Researcher: The target is the ribosomal silencing factor RsfS from Lentisphaerota: MSVKKEETKKALQKLNPQELASLCAEIAEDRKAENIIQLRMTELSSLADYFVLCTGNSEPHIRAISERIARDVRERTGKHARSVEGTPESKWMVIDLGDVIVHILSPEMRELYQIESLWGDAPKVDAVKKLKKASSRKKKSETAG

The starting minibinder is: NKKIEELFEELKKELKALRKTYKKTRDFFKKNGMKKAERKFRRYYIELAIFRIEEFRKAVEQQ

The two are predicted to dock like this:
């Protein structure tokens, strides 16, 4: 049995919640979403370990982001979204992956509701090693090995 | 005492701001039929409120 990592694993990858959140953020970045942030919730909530928030600039853009996240997560991990709520027309969609909740909002909804402020007023949440997300930068250090 | 009163007023301001954002978001989810998001957000609001109250209690104990 060769040590192969044969194909990209149509087979399932097991990702811990942090890895799943990072994957969602990477997919959003690849789809050109803006203002991508991750919030670690493990010490504040029993419902999810991470939130991923990002912004899509138009209804088609929000649709593309949401469809790609759901598809790529399913293909790479086997995890199906427990729910996808909202629509591109509502300008705010929520993808529930269990340990990770993804919010995709239009710029107007992001500004109007400022939902991240619920956690931004709790400094400890923002102090998690946020990756410094150089969002919009294509990460290049892929796995050469 | 005066420090405790200041801490309590700050807590009240924080809880009011928290509730305001929560209610606005909840109403959006209700209007758009996003039941699971609404339910989870209510839980997050409750947990955040409890967290703020606990921080207040700790601050009072340091007086």
């Amino acid at each position: 049995m060769s040590v192969k990592k044969e194909e990209t694993k149509k087979a399932l990858q097991k990702l811990n919640p942090q890895e799943l959140a990072s994957l969602c953020a990477e997919i959003a970045e690849d789809r050109k979403a803006e203002n991508i942030i991750q919030l670690r919730m493990t010490e504040l909530s029993s419902l999810a370990d991470y939130f991923v928030l990002c912004t899509g600039n138009s209804e088609p853009h929000i649709r593309a982001i949401s469809e790609r996240i759901a598809r790529d997560v399913r293909e790479r991990t086997g995890k199906h979204a427990r729910s996808v709520e909202g629509t591109p027309e509502s300008k705010w969609m929520v993808i529930d992956l269990g340990d990770v909740i993804v919010h995709i909002l239009s710029p107007e909804m992001r500004e109007l509701y400022q939902i991240e402020s619920l956690w931004g007023d709790a400094p400890k949440v923002d102090a998690v090693k946020k990756l410094k997300k150089a969002s919009s930068r294509k990460k290049k250090s892929e796995t050469a090995g | 005492n005066k420090k405790i009163e200041e801490l309590f007023e700050e807590l009240k301001k924080e809880l009011k701001a928290l509730r305001k954002t929560y209610k606005k978001t909840r109403d959006f989810f209700k209007k758009n039929g996003m039941k699971k998001a609404e339910r989870k957000f209510r839980r997050y609001y409750i947990e955040l409120a409890i967290f703020r109250i606990e921080e207040f209690r700790k601050a009072v104990e340091q007086q």

Where does it sit?

Modeller: Binder helix 1 lies against target W92, Y113 and L118. The connecting loop and the start of helix 2 meet target E85, and helix 2 continues past the target's L44–L47 loop, F51 and W119. All structures and binding outcomes here are computed, not measured.

Researcher: The first step is A17E, T25I, E47Q and I50A. Binder T25 touches target W92, E47 hydrogen-bonds to target S45 and S46, and A17 and I50 have no steady partner. Is this a poorer binder?

Modeller: No, it is predicted to be better, and becomes the best design so far. I25 reaches target W92, Y113 and I115, while Q47 trades its hydrogen bonds for target M41. Isoleucine plausibly suits that hydrophobic patch, though no substitution is isolated.

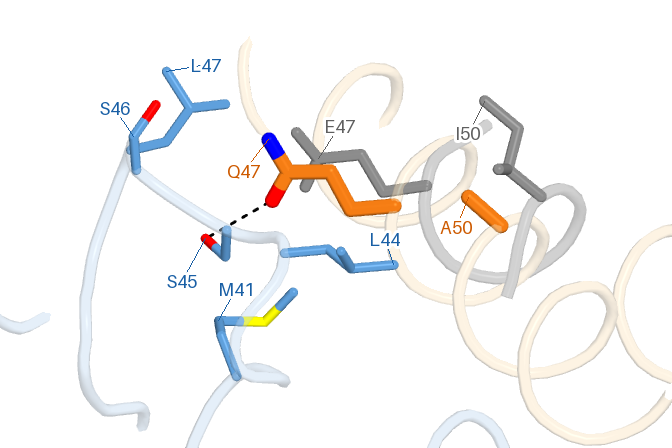
E47Q and I50A near target M41, S45 and S46, with old side chains gray, new ones orange and target residues blue. Dashes in these pictures mark polar contacts in a single prediction; the description keeps to bonds found in a majority of the models.

Researcher: Building on that, take Y22F, F28S, F41Y and F51Y. Binder Y22 grazes target L118; F28 covers target S90, W92, M109 and Y113; F41 meets target F51, I115 and L118; binder F51 meets target L44. Which way does affinity shift?

Modeller: Sharply downward, by prediction. Y41 gains a hydrogen bond to target H103, but S28 keeps only target Y113. Losing the ring's broad coverage probably hurts.

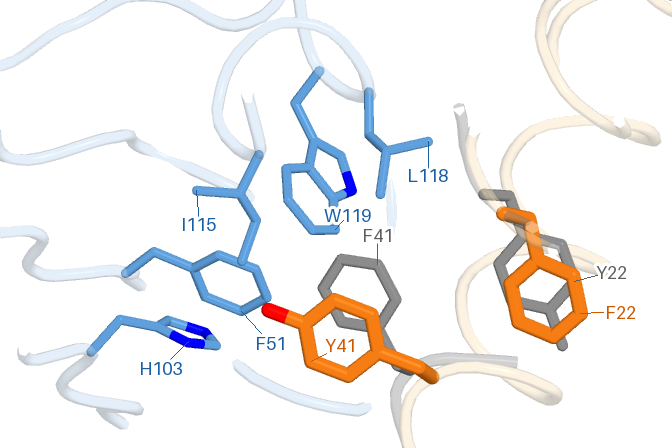
F41Y and Y22F near target H103, I115 and L118.

Researcher: Evaluate F29I, Y44W and F51Q. Binder F29 rests on target W92 and V94, Y44 on target M41 and F51, and binder F51 on target L44.

Modeller: A much worse binder, as modelled. W44 finds partners including target I101 and W119, but I29 loses steady contact and Q51 only brushes target L44. Both lost rings may matter.

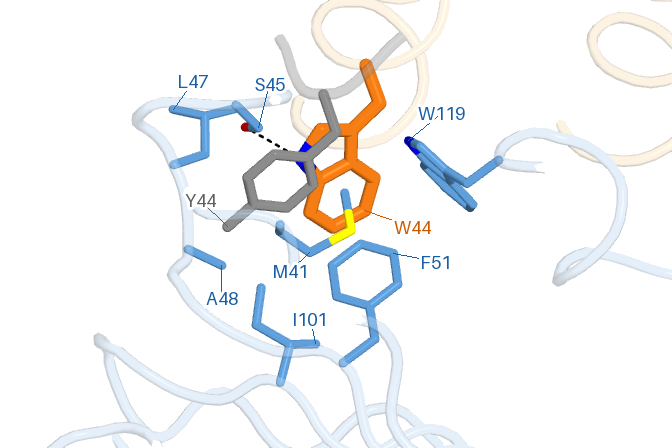
Y44W near target F51, I101 and W119.

Researcher: How do F28Y, F41I and R43Y compare with the best design so far? Binder F28 and F41 lie against target W92 and L118 respectively; R43 has no steady partner.

Modeller: Predicted binding falls far short. No reliable placement emerges, so contacts cannot explain why.

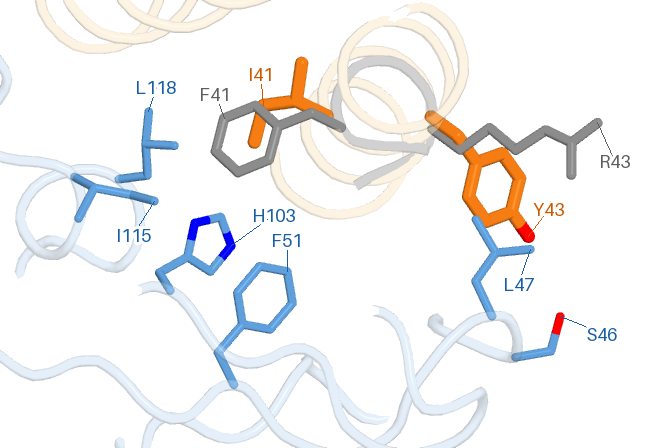
R43Y and F41I laid onto the earlier pose, near target L47, F51 and I115.

Researcher: Do I25T, K35R, Q47K and R52L make a poorer binder? Binder I25 touches target W92, Y113 and I115, and Q47 target M41. K35's backbone bonds to target E85, and R52 to target L118's backbone.

Modeller: Yes, poorer in the prediction. The binder shifts, T25 loses target Y113, and L52 cannot keep arginine's hydrogen bond. Either loss could contribute.

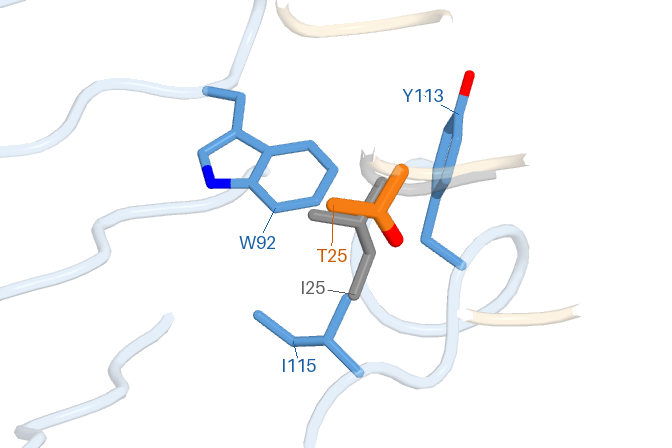
I25T near target W92, Y113 and I115, with the old binder laid onto the new pose.

Researcher: Predict the direction for Y44H and Q47T. Both old residues touch target M41, and binder Y44 also touches target F51.

Modeller: Affinity likely drops steeply. The modelled placement is too uncertain to supply a reason.

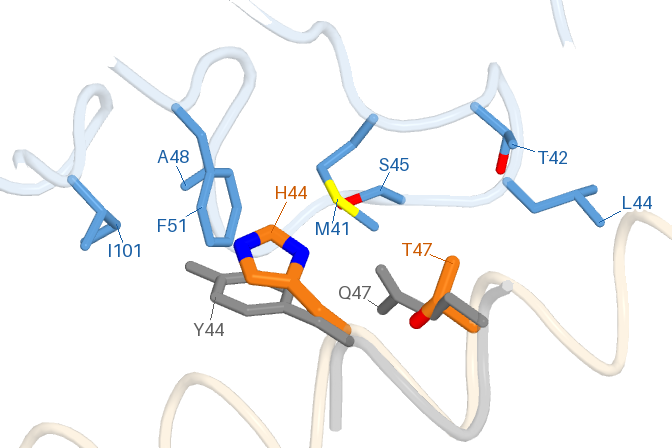
Y44H and Q47T laid onto the earlier pose, near target M41 and F51.

Researcher: K35F and A37P: better, worse or equivalent? Both old residues bond to target E85 through their backbones, and A37 touches target V94.

Modeller: Far worse, computationally. F35 keeps its bond, but P37 does not. Proline has no backbone NH to donate, making it the likelier cause.

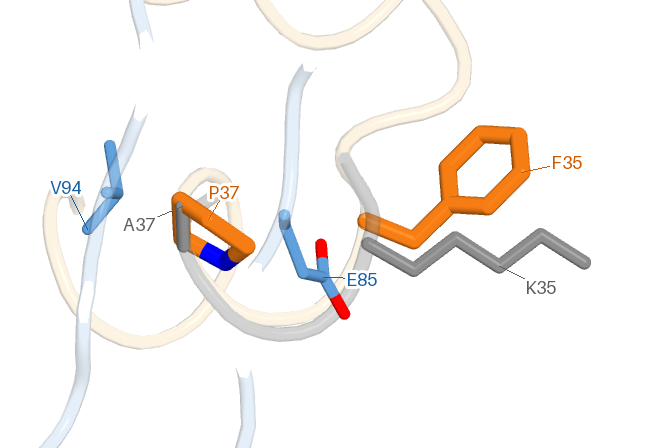
A37P and K35F near target E85 and V94.

Researcher: How does R43Q with L48F compare? Binder R43 lacks a steady partner, and L48 touches target M41 and L118.

Modeller: It falls short in predicted affinity. Q43 reaches target L47, and F48 meets target L44 and W119 instead. Binder R52 loses its bond to target L118, perhaps because the bulkier ring disturbs its neighbours.

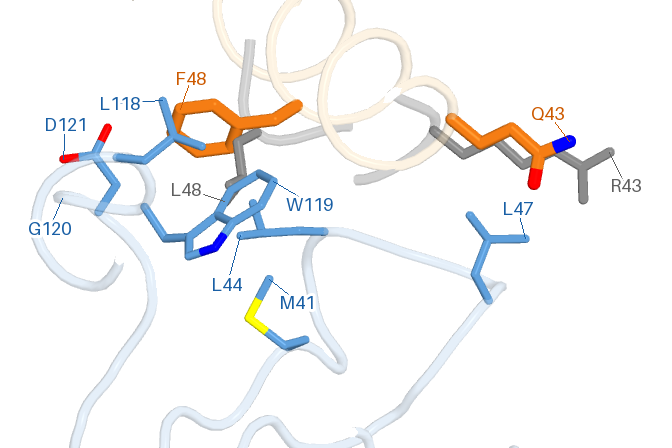
L48F and R43Q near target L44, L47 and W119.

Researcher: Is K35R with R43L poorer? Binder K35 bonds through its backbone to target E85, while R43 makes no lasting contact.

Modeller: No, it is predicted to be equivalent and is not kept. L43 touches target L47 without evident gain. R35 retains the bond, as a backbone contact would suggest.

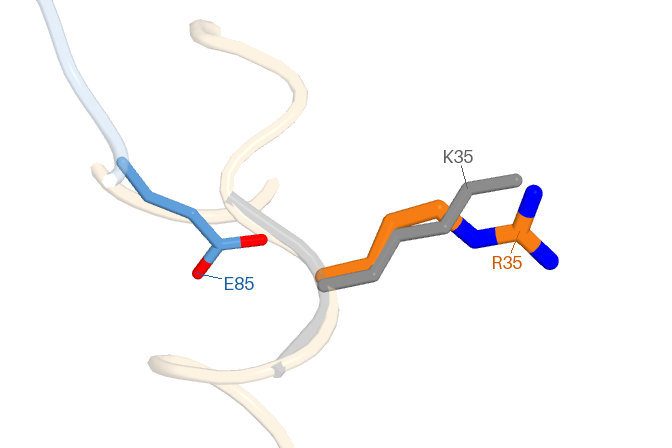
K35R beside target E85.

Researcher: Which way do K24R, F29I, Y44F and F51L move affinity? Binder K24 bonds to target L112's backbone. F29 touches target W92 and V94, Y44 target M41 and F51, and binder F51 target L44.

Modeller: Far downward, by prediction, with no dependable structure to interpret. F29I recurs from step 3, but again has company.

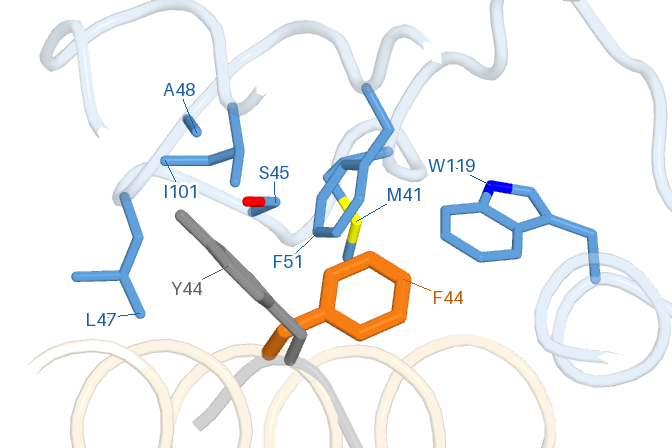
Y44F laid onto the earlier pose, near target M41 and F51.

Researcher: Evaluate F28Q, K36Y and R43F. Binder F28 covers target S90, W92, M109 and Y113, K36 contacts target E85, and R43 has no steady partner.

Modeller: A worse binder, as computed. Y36 keeps target E85 and F43 touches target L47. Q28 hydrogen-bonds to target Y113 but leaves S90 and M109, probably a poor exchange.

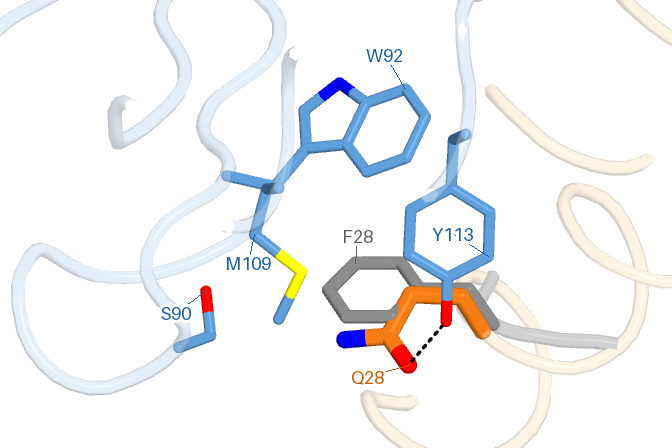
F28Q near target W92, M109 and Y113.

Researcher: How do F28H and K35N compare? Binder F28 covers that same patch, and K35's backbone holds target E85.

Modeller: They fall far short in predicted binding. N35 keeps the bond, while H28 bonds to target Y113 but loses S90 and M109. This patch seems to prefer a nonpolar ring.

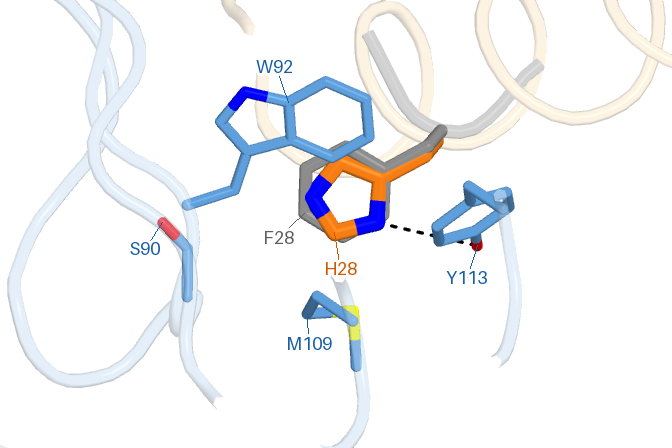
F28H near target S90, W92, M109 and Y113.

Researcher: Do T21I, Y44M and F51Y make a poorer binder? Binder T21 touches target L118, Y44 target M41 and F51, and binder F51 target L44.

Modeller: No, a better one by prediction, and the best design so far. I21 adds target Q114, Y51 adds target D121, and M44 meets target S45, L47, F51 and W119. Binder Q47 now bonds to target S46. Flexible methionine may fit better than a ring, though the credit is shared.

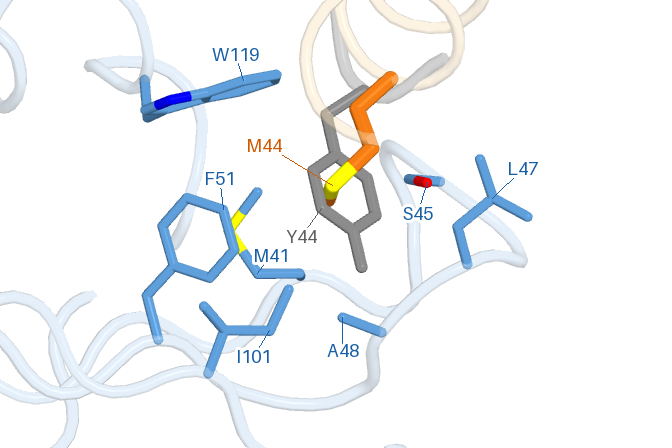
Y44M near target S45, L47, F51 and W119.

Researcher: From that design, predict the direction for R43E and Q47K. Both old residues now touch target L47, and Q47 hydrogen-bonds to target S45 and S46.

Modeller: Affinity likely drops. E43 loses contact, and K47 swaps the serine bonds for a salt bridge to target D49, which apparently does not compensate.

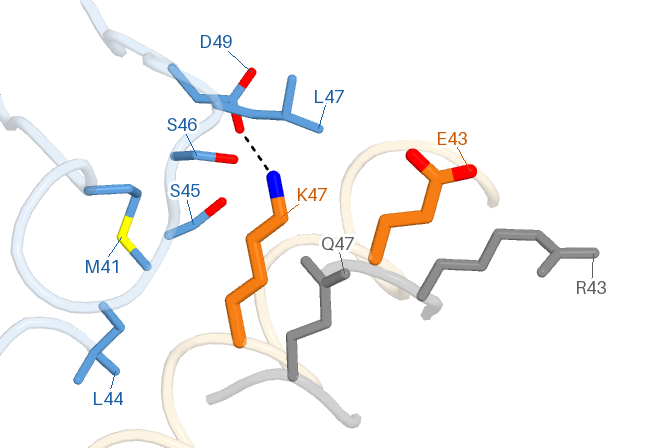
Q47K and R43E near target S45, S46, L47 and D49.

Researcher: Evaluate F29M, K35F, Q47H and L48M. Binder F29 touches target W92 and V94, K35 bonds to target E85, Q47 holds the target serines, and L48 meets target L44, L118 and W119.

Modeller: Worse, as modelled. M29 loses target V94, H47 the serines, and M48 target L44 and L118. These losses may add up.

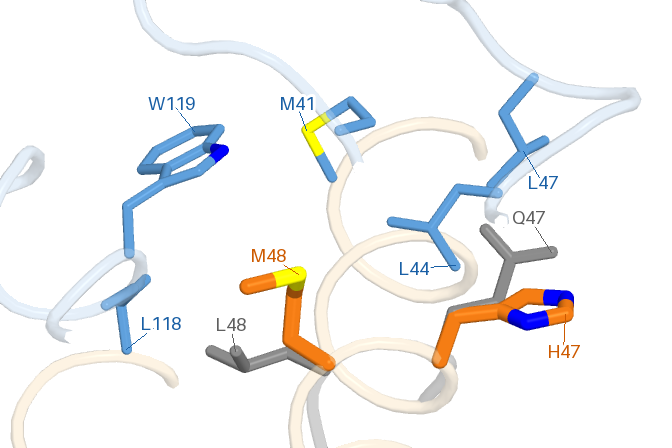
Q47H and L48M near target L44 and W119, with the old binder laid onto the new pose.

Researcher: How do K36H and F41H compare? Binder K36 contacts target E85, and F41 lies against target F51, I115, L118 and W119.

Modeller: They outperform the best design so far in predicted affinity, and are carried forward. H36 adds target S83, and binder M44 gains target A48. Yet H41 merely grazes target L118, so contacts do not readily explain the gain.

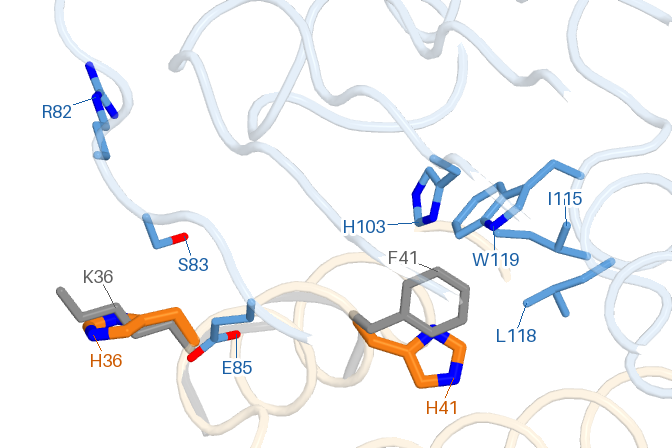
K36H and F41H near target S83, E85 and L118.

Researcher: Do I21V, I25T and L48K give a poorer binder? Binder I21 touches target Q114 and L118, I25 target W92, Y113 and I115, and L48 target L44, L118 and W119.

Modeller: Yes, a poorer predicted binder. K48 forms a salt bridge with target D121 but leaves L44, V21 loses target Q114, and T25 target I115. Reduced hydrophobic packing probably outweighs the charge pairing.

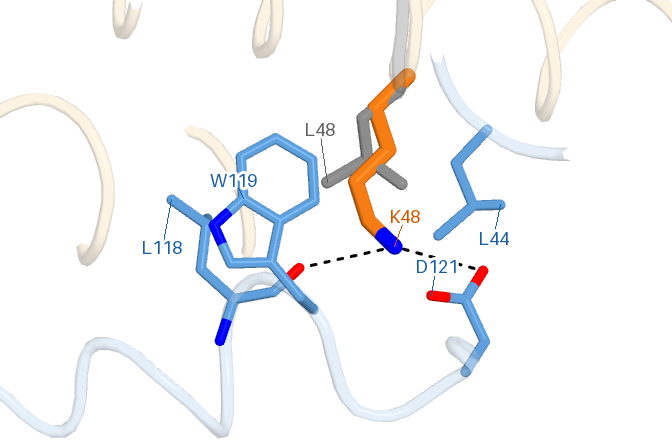
L48K near target L44, L118, W119 and D121.

Researcher: Which way do K40N and I53Y shift affinity? Binder K40 forms a salt bridge with target D96, near the like-charged target R82; I53 has no steady partner.

Modeller: Neither way; affinity is likely unchanged, and they are not kept. Y53 stays clear and N40 hydrogen-bonds to target D96. Losing both attraction and repulsion may balance out.

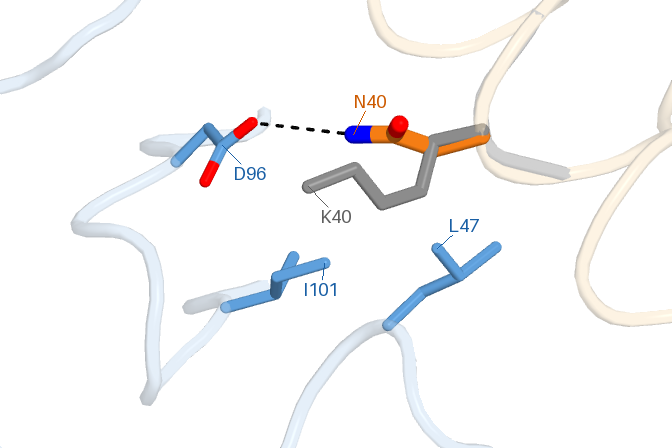
K40N near target D96 and I101.

Researcher: Evaluate I21H and R52H. Binder I21 touches target Q114 and L118, and R52 forms a salt bridge with target D121.

Modeller: Equivalent by prediction, so neither is kept. H21 bonds to the backbones of target Y113 and Q114, and H52 to target D121. These bonds may simply offset what is lost.

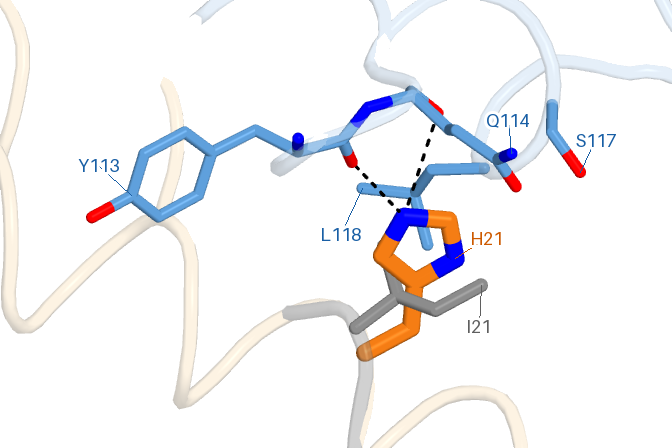
I21H near target Y113, Q114 and L118.

Researcher: Which design is best overall?

Modeller: The one from step 16, predicted to bind far better than the start. It carries A17E, T21I, T25I, K36H, F41H, Y44M, E47Q, I50A and F51Y: NKKIEELFEELKKELKELRKIYKKIRDFFKKNGMKHAERKHRRMYIQLAAYRIEEFRKAVEQQ

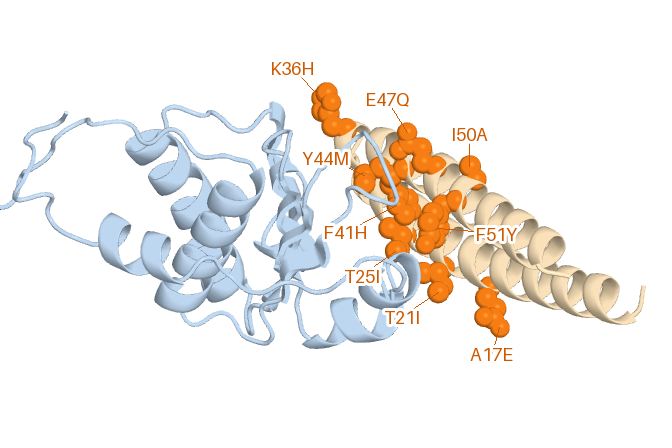
The final complex, with the target pale blue, the binder pale orange and side chains that differ from the start as orange spheres.

Researcher: What does this target want from a binder?

Modeller: The predictions favor isoleucine at binder position 25 and phenylalanine at 28 and 29, covering the hydrophobic patch around target W92. Binder residues 35–37 need backbone hydrogen bonds to target E85. Along helix 2, the preferences are methionine at 44 against target F51, glutamine at 47 by the target serines, leucine at 48 against target L118 and W119, and tyrosine at 51 against target L44. Positions 21, 40 and 52 appear more tolerant, and 41 accepts histidine.

The predictions argue against polar replacements for F28, proline at 37 and lysine at 47, or trading hydrophobic packing for a salt bridge. Because substitutions come in groups, each preference remains an inference.